# A nanobody on the helix and acidic loop of a nitrate reductase

The covered surface belonged to a nitrate reductase from Pseudomonadota, possibly a single domain of it. It ran from a short, largely hydrophobic helix into a loop rich in aspartate. The binder was a 120-residue nanobody, numbered sequentially rather than by an antibody scheme. Every structure and binding outcome here was computed, not measured.

Target sequence: MLKTTSRNAGKIEAVRQIKDWTRERFGLDDEVPVMVAEVACGLPGCPPIETIVTFWTAPETRHAFKAFKPATDVTVDDLPPSWMKNAIISDRDDLSCC

Starting nanobody: QVQLVESGGGLVQPGGSLRLSCAASGFTLSSYTISWVRQAPGEGFEWVSSITRRGRVYDGDSAKGRFTTSRDDAKNTLYLQMSNLQPEDTGVYYCATFLMAYGRGGGGSWGQGTQVTVSS

Predicted structure:
Amino acid sequence: MLKTTSRNAGKIEAVRQIKDWTRERFGLDDEVPVMVAEVACGLPGCPPIETIVTFWTAPETRHAFKAFKPATDVTVDDLPPSWMKNAIISDRDDLSCC
Amino acid sequence: QVQLVESGGGLVQPGGSLRLSCAASGFTLSSYTISWVRQAPGEGFEWVSSITRRGRVYDGDSAKGRFTTSRDDAKNTLYLQMSNLQPEDTGVYYCATFLMAYGRGGGGSWGQGTQVTVSS
Repeated sequence: MLKTTSRNAGKIEAVRQIKDWTRERFGLDDEVPVMVAEVACGLPGCPPIETIVTFWTAPETRHAFKAFKPATDVTVDDLPPSWMKNAIISDRDDLSCC
Repeated sequence: QVQLVESGGGLVQPGGSLRLSCAASGFTLSSYTISWVRQAPGEGFEWVSSITRRGRVYDGDSAKGRFTTSRDDAKNTLYLQMSNLQPEDTGVYYCATFLMAYGRGGGGSWGQGTQVTVSS
């Protein structure tokens, strides 16, 4: 119980922190949807958990980046620099792991 | 080994044209979003354009109406056709992939750049 609660609280806090960093780095208003998700990857040589961050600056304009680590291990230095904001616009079905 | 090599830069007069090339080896360009970025002397990086895996092109303000980004899948090469160049376009131009780089070093996989100088 306590162990599971502590791990869930740590992940919830990490996700919130990543959203906050993302909004600050790219100058995003509160209305911009930001999503953070962990994705499992079973491929050899790949980290078992990857963190994907997605935000939409317009209905058809999806930005995405990955950190090759669990959300709890992500730091502010894992985020792309601010000038890359429009360089990380991506097609929606380009989410292969690793 | 993954490698990007830019070429085609040079000295041109204002109003001139250049075509930059970015040859990729070790991976398939059309599997990733690829971008042109530039850096003027003493300045930070500026995003110029991107082409997505499916071929959709996004242009920055500096590129709209003057630069055309394209990709030749058979040659595994990205191009930037620049026209009506102005002194403000002077800088080192890089091609970069960002999806390969996020968790493996942060800044993307980059070429060494090609110098574009626009002056009278």

At the start, the binder's framework and CDR3 lay against the helix around target Trp83, while CDR2 faced target Asp91, Asp93 and Asp94. Each variant was compared with the baseline, the best design up to that point.

## CDR3 beside the helix

The first variant was F98W/L99D. Binder Phe98 had rested on target Trp83, Met84 and Ala87, while binder Leu99 only grazed target Ala64. The result was a better predicted binder, which became the baseline. In a shifted pose, the tryptophan lay against target Leu79, Pro80, Pro81, Met84 and Ile88, and the aspartate met target Phe65 and hydrogen-bonded to the Lys66 backbone. Binder Tyr102 also gained contacts, and neither mutation could be credited alone.

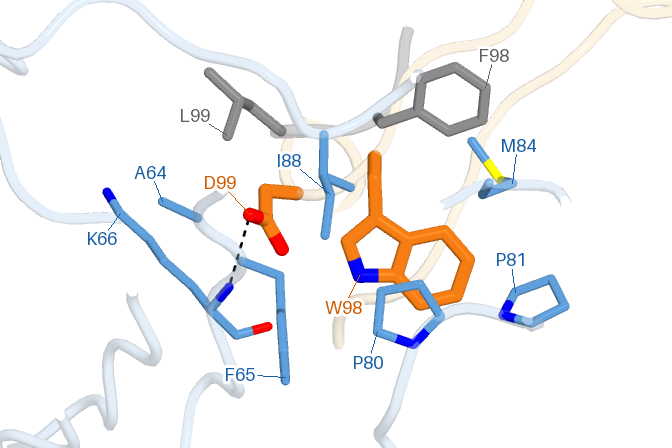
F98W/L99D near target Phe65, Lys66, Pro80, Met84 and Ile88, with old side chains gray, new ones orange and target residues blue. Only one of the repeated predictions is pictured each time, with dashes for its possible hydrogen bonds; the text counts only contacts that most of the models share.

Y102F removed the hydroxyl from a binder tyrosine that hydrogen-bonded to the backbone of target Gly45 and touched Cys46, Pro47, Phe68 and Cys98. The swap was predicted to leave a weaker binder. Phenylalanine held no lasting contact, suggesting that the hydroxyl had anchored the ring in this pose.

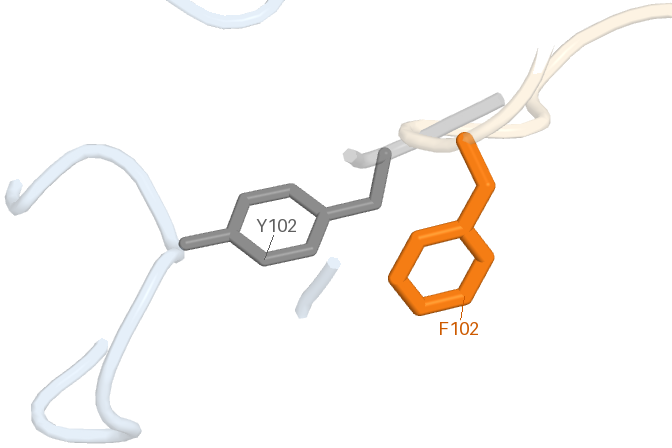
Y102F, with the old binder laid onto the new pose and no target residue near enough to draw.

## CDR2 and the acidic loop

R53K replaced a binder arginine that made a backbone hydrogen bond to target Asp91 and salt bridges to Asp93 and Asp94. The computed outcome was flat for binding, and the baseline stayed. Lysine kept the backbone bond and the bridge to target Asp94, so the Asp93 bridge appeared dispensable.

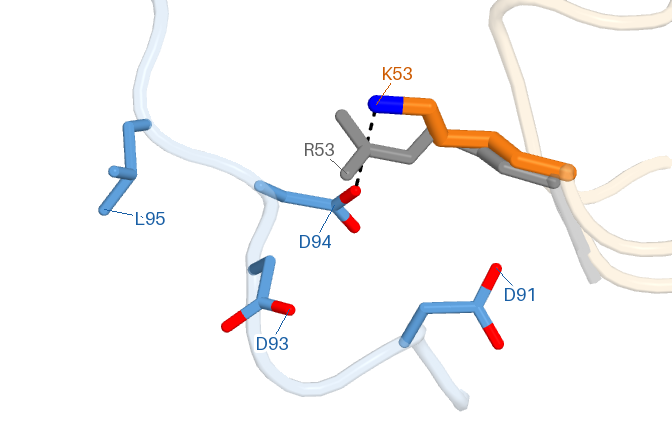
R53K beside target Asp91, Asp93, Asp94 and Leu95.

R54N/Y102F changed binder Arg54, which lay against target Asp91 and bonded to it through the backbone, along with the tyrosine at target Gly45. The predicted advantage went to the baseline. Asparagine preserved the Asp91 contacts and added a hydrogen bond, but binder Phe102 again came away. Since Y102F had lost on its own, it could have accounted for this result.

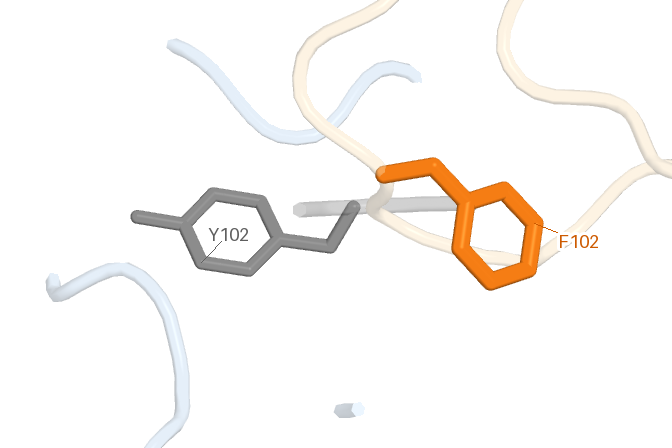
Y102F in the double variant, with the old binder laid onto the new pose and no target residue within drawing range.

## Contacts along the helix, strand and loop

T33D/Y58F altered binder Thr33 and Tyr58, both touching target Ile89, the threonine also bonding to its backbone. The modelled grip was greatly loosened. The aspartate bonded to target Ser90 instead, the phenylalanine stayed on Ile89, and the pose moved, costing binder Trp98 and Tyr102 some contacts. The lost backbone bond, or a new negative charge near an acidic loop, may have contributed.

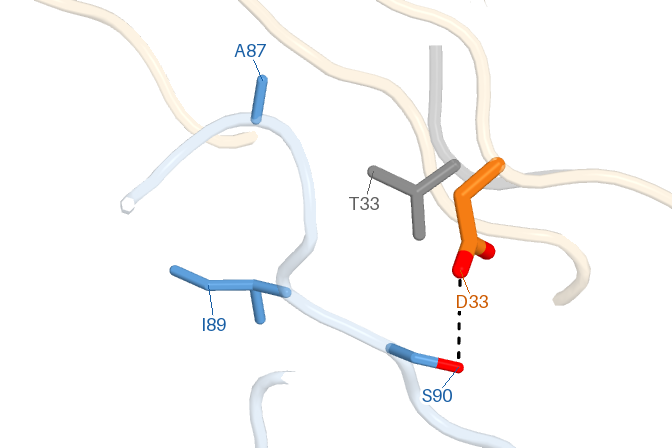
T33D beside target Ala87, Ile89 and Ser90.

D99W/G106Y replaced binder Asp99, which met target Phe65 and Lys66, and binder Gly106, which brushed target Phe68. No change in binding was predicted, and neither mutation was kept. The tryptophan found no stable partner, while the tyrosine settled on target Phe68. A gain may have offset a loss, or both may have mattered little.

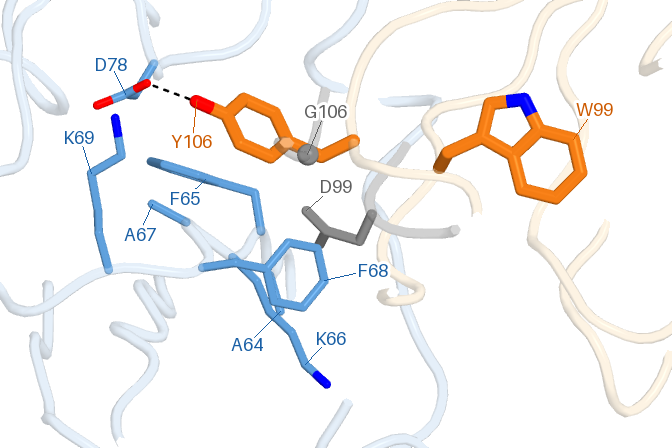
D99W/G106Y near target Ala64, Phe65, Lys66 and Phe68.

S35D/R54S changed binder Ser35, against target Ala87, and binder Arg54, against target Asp91. These swaps left a much weaker binder in the prediction. The complex could not be placed reliably, so no new contacts could be read. Crowding a carboxylate against the helix while removing a positive charge near the acidic loop was a plausible cause.

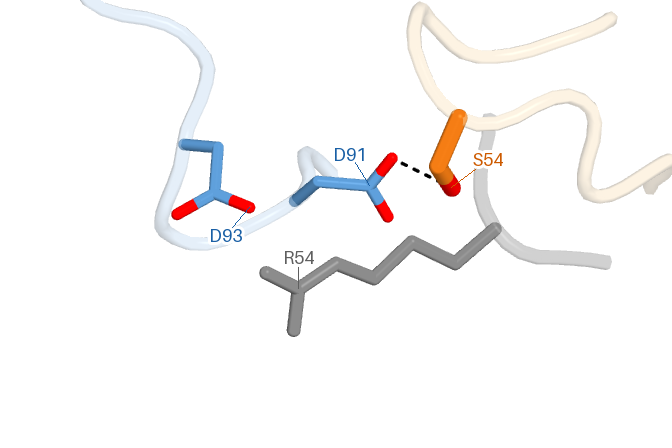
R54S beside target Asp91 and Asp93.

R53N/Y102H replaced the binder arginine that engaged target Asp91, Asp93 and Asp94, and the binder tyrosine spanning target Gly45 to Pro47. The computed outcome was strongly negative for binding. Asparagine touched only target Arg92, without the backbone bond to Asp91, and histidine made no persistent contact. New contacts elsewhere, including a salt bridge from binder Arg56 to target Asp91, apparently did not compensate.

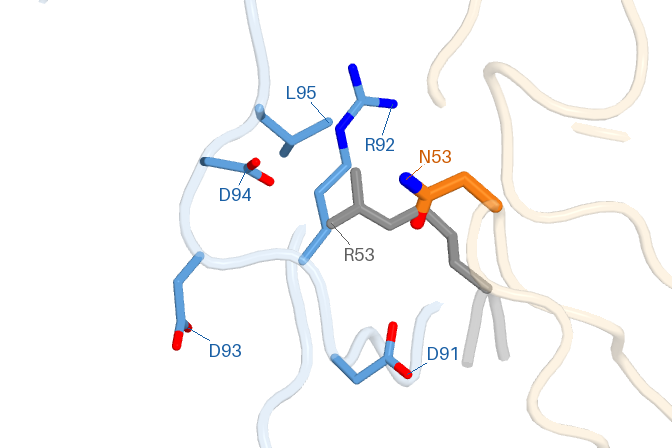
R53N beside target Asp91, Arg92, Asp93 and Asp94.

R54Q/Y58L changed binder Arg54 at target Asp91 and binder Tyr58 at target Ile89. The baseline held a large predicted advantage. Glutamine bonded to target Asp93 but lost the backbone bond to Asp91, while leucine still reached Ile89. That lost bond, the lost charge and the missing ring were all possible causes.

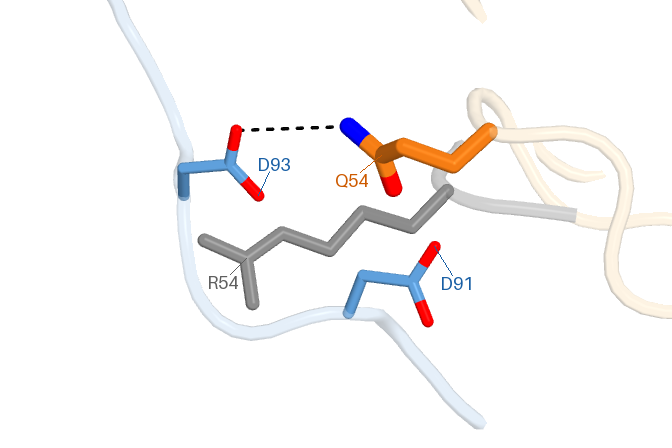
R54Q beside target Asp91 and Asp93.

T97Q/W98Y altered binder Thr97, which skimmed target Met84, and binder Trp98, spread over target Leu79, Pro80, Pro81, Met84 and Ile88. The predicted hold slackened greatly. Glutamine made no lasting contact, tyrosine retained only target Met84 and Ile88, and the shifted pose drew binder Tyr102 off target Cys46, Pro47 and Phe68. The thinner hydrophobic packing probably contributed.

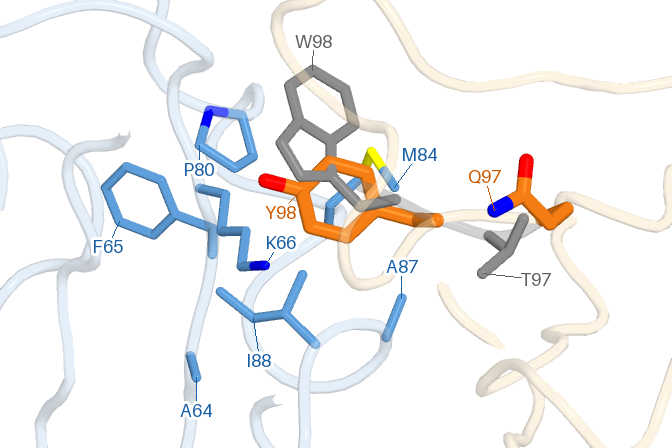
T97Q/W98Y near target Phe65, Pro80, Met84, Ala87 and Ile88.

## The edge of the acidic loop

R53H replaced binder Arg53, with its salt bridges to target Asp93 and Asp94 and backbone bond to Asp91. It gave a better predicted binder and became the baseline. Histidine gave up the bridges, kept the backbone bond and lay against target Arg92. Binder Ser31 gained a backbone hydrogen bond to target Arg92, and binder Arg54 bonded to the target's Asp91 backbone. A close fit along the loop seemed to matter more here than exposed charge pairs, which compete with water.

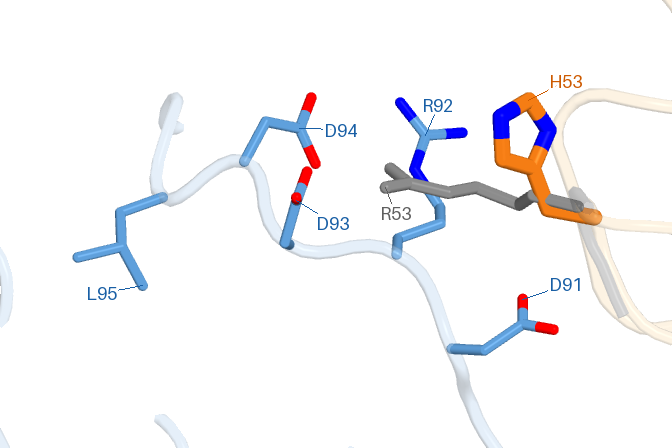
R53H beside target Asp91, Arg92, Asp93 and Asp94.

## CDR3 and CDR2 between strands and helix

M100I exchanged a binder methionine that only brushed target Phe68. The swap was expected to leave an equally good binder and was not kept. Isoleucine had no consistent partner, so in this pose the position seemed to contribute little.

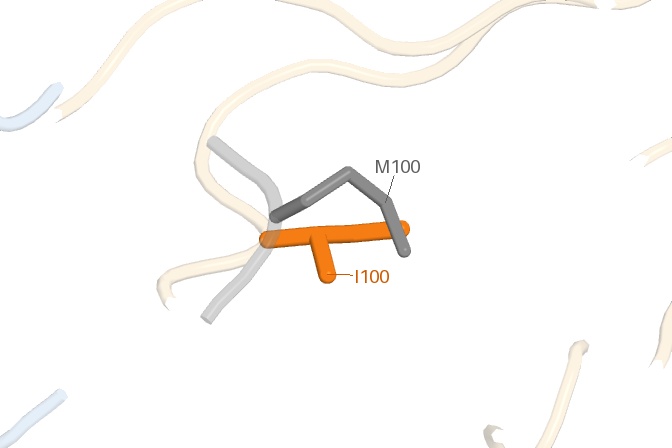
M100I, with no target residue close enough to draw.

Y58L, this time alone, replaced the binder tyrosine on target Ile89. The computed outcome was negative for binding. Leucine still touched Ile89, and binder Arg56 gained a bond to the backbone of target Glu60. The contacts did not explain the loss, though tyrosine's flat, polar-tipped ring may have fitted better.

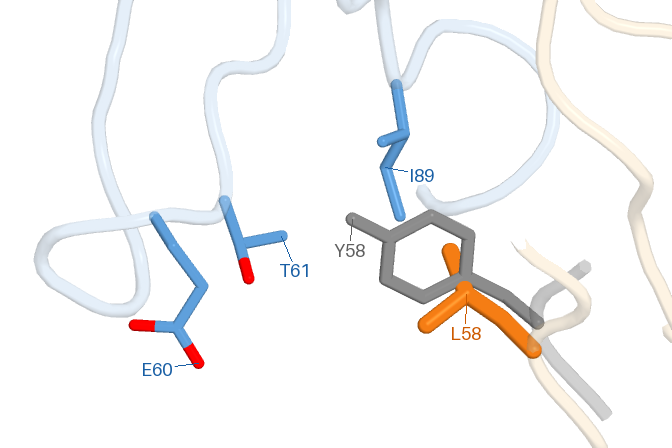
Y58L beside target Glu60, Thr61 and Ile89.

W98N/M100E changed binder Trp98, now on target Pro80, Pro81, Met84 and Ile88, and binder Met100, at the fringe of target Phe68. The prediction favored the baseline by a wide margin. In a shifted pose, asparagine kept only target Ile88, while glutamate bonded to target Ser90 and paired backbones with Lys66. These polar bonds probably could not replace the lost hydrophobic cover on the helix.

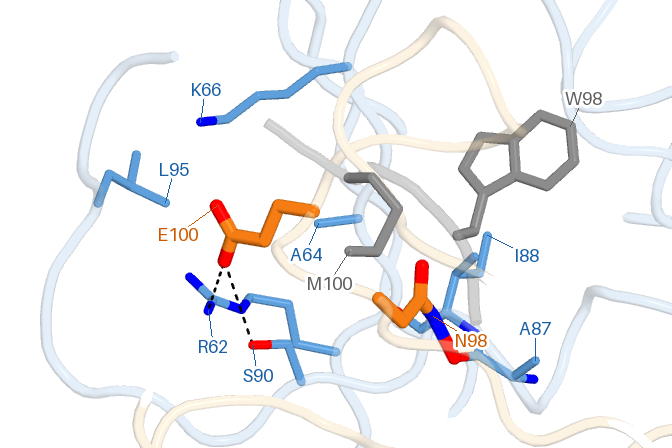
W98N/M100E near target Ala64, Lys66, Ile88, Ser90 and Leu95.

T52V/W98L altered binder Thr52, hydrogen-bonded to target Asp91, and the binder tryptophan on the helix and preceding prolines. The modelled grip stayed about as it was, as did the baseline. Valine touched target Ile89 and Asp91 without the bond, and leucine took up target Trp83, Met84 and Ala87 as the pose moved. A smaller hydrophobic side chain thus seemed workable at binder position 98, though opposing effects may have cancelled.

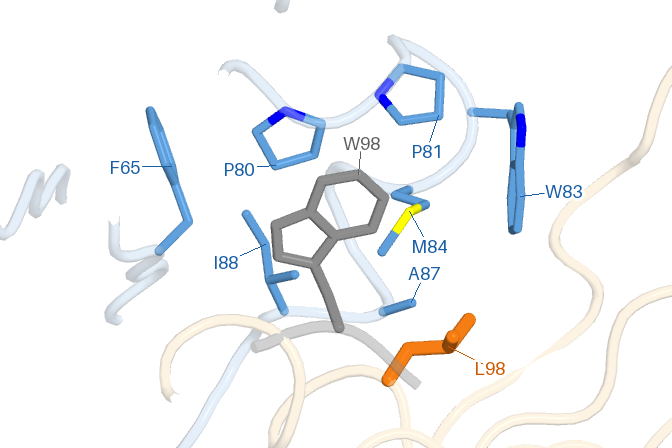
W98L near target Pro80, Trp83, Met84, Ala87 and Ile88.

S35F/Y102S replaced binder Ser35, against target Ala87, and binder Tyr102, which by now touched only target Cys98. The result was a far worse predicted binder. No dependable pose emerged. Phenylalanine may have been too bulky beside the helix, although the tyrosine's removal could also have mattered.

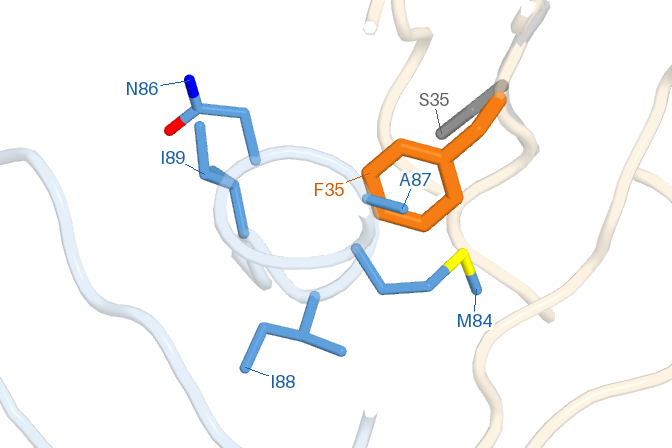
S35F, with the variant laid onto the earlier design's pose, near target Met84, Asn86, Ala87 and Ile89.

Y58W/A96V enlarged binder Tyr58, on target Ile89, and binder Ala96, on target Met84. The swaps were predicted to leave a much weaker binder. Both contacts survived, and tryptophan also reached target Thr61. The contacts offered no explanation, though the extra bulk at either site may have fitted poorly.

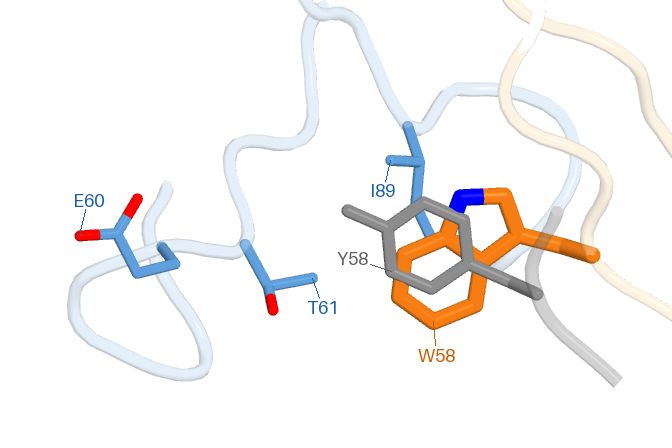
Y58W beside target Glu60, Thr61 and Ile89.

W98F/M100I changed binder Trp98, on target Pro80, Pro81, Met84 and Ile88, and binder Met100, which grazed target Phe68. The computed outcome was positive for binding, and this variant became the baseline. The pose shifted, returning phenylalanine to target Trp83, Met84 and Ala87, while isoleucine nestled among target Ile52, Ala64, Phe65, Lys66 and Leu95. Binder Tyr58 gained a hydrogen bond to target Thr61. Since M100I alone had been neutral, the smaller ring may have let isoleucine reach this pocket, but W98F was never tried alone on this baseline.

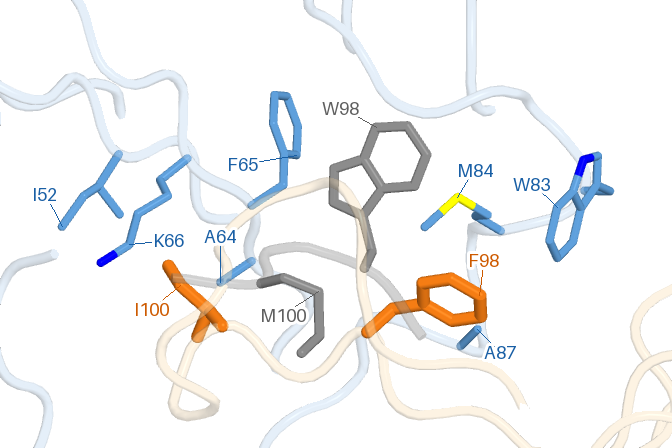
W98F/M100I near target Ile52, Ala64, Phe65, Lys66, Trp83, Met84 and Ala87.

Y58V/F98Y replaced binder Tyr58, which bonded to target Thr61 and touched Ile89, and binder Phe98, on target Trp83, Met84 and Ala87. The predicted advantage lay heavily with the baseline. Valine kept only target Ile89, the new tyrosine moved to target Phe65, Pro80, Met84 and Ile88, and binder Asp99 lost target Ser90 in the altered pose. Either the missing ring or the added hydroxyl could have unsettled the fit.

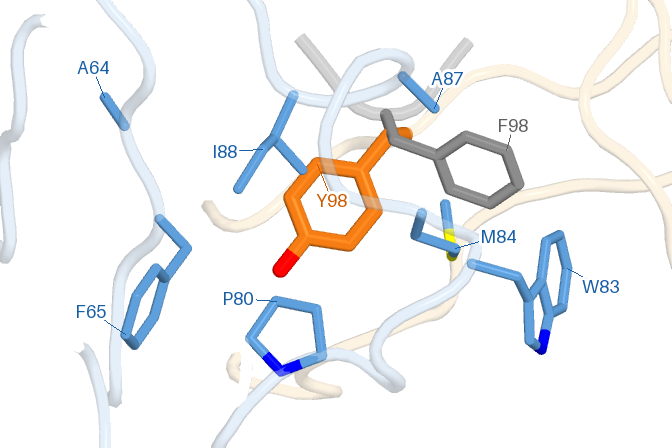
F98Y near target Phe65, Pro80, Trp83, Met84, Ala87 and Ile88.

## The complex as a whole

The best design overall was the W98F/M100I variant. It differed from the start by R53H/L99D/M100I, position 98 having returned to phenylalanine. It was predicted to bind far better than the start, with a confidently modelled interface.

Final nanobody: QVQLVESGGGLVQPGGSLRLSCAASGFTLSSYTISWVRQAPGEGFEWVSSITHRGRVYDGDSAKGRFTTSRDDAKNTLYLQMSNLQPEDTGVYYCATFDIAYGRGGGGSWGQGTQVTVSS

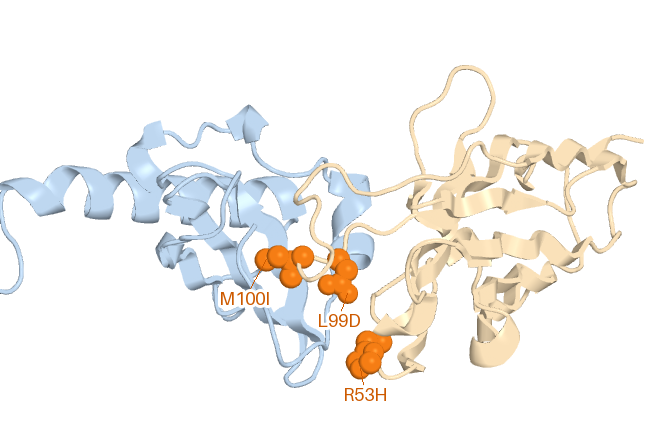
The final complex, with the target pale blue, the binder pale orange and side chains that differ from the start as orange spheres.

## What the target wanted

The predictions favored hydrophobic cover on the helix. Binder Val37, Phe45 and Trp110 met target Trp83, binder Trp47 met target Asn86 and Ala87, and binder Phe98 lay across the helix face. Tryptophan and leucine also served at position 98, but it was phenylalanine that accompanied binder Ile100 into the pocket around target Ile52, Phe65 and Leu95.

Along the loop, the predictions favored close hydrogen bonding. Binder Thr33 bonded to the target's Ile89 backbone, binder Asp99 to target Ser90, and binder Thr52, His53 and Arg54 to target Asp91. Histidine beat arginine at binder position 53, while Arg54 supplied a salt bridge to target Asp93. Binder position 58 did best with tyrosine, between target Thr61 and Ile89.

The predictions disfavored leucine at binder position 58 and, in the pose where Tyr102 reached target Gly45, removal of its hydroxyl. Other warnings came only from paired mutations and were less certain: asparagine or tyrosine at binder position 98, charge or bulk at 35, aspartate at 33, other replacements at 58, and loss of the arginine at 54.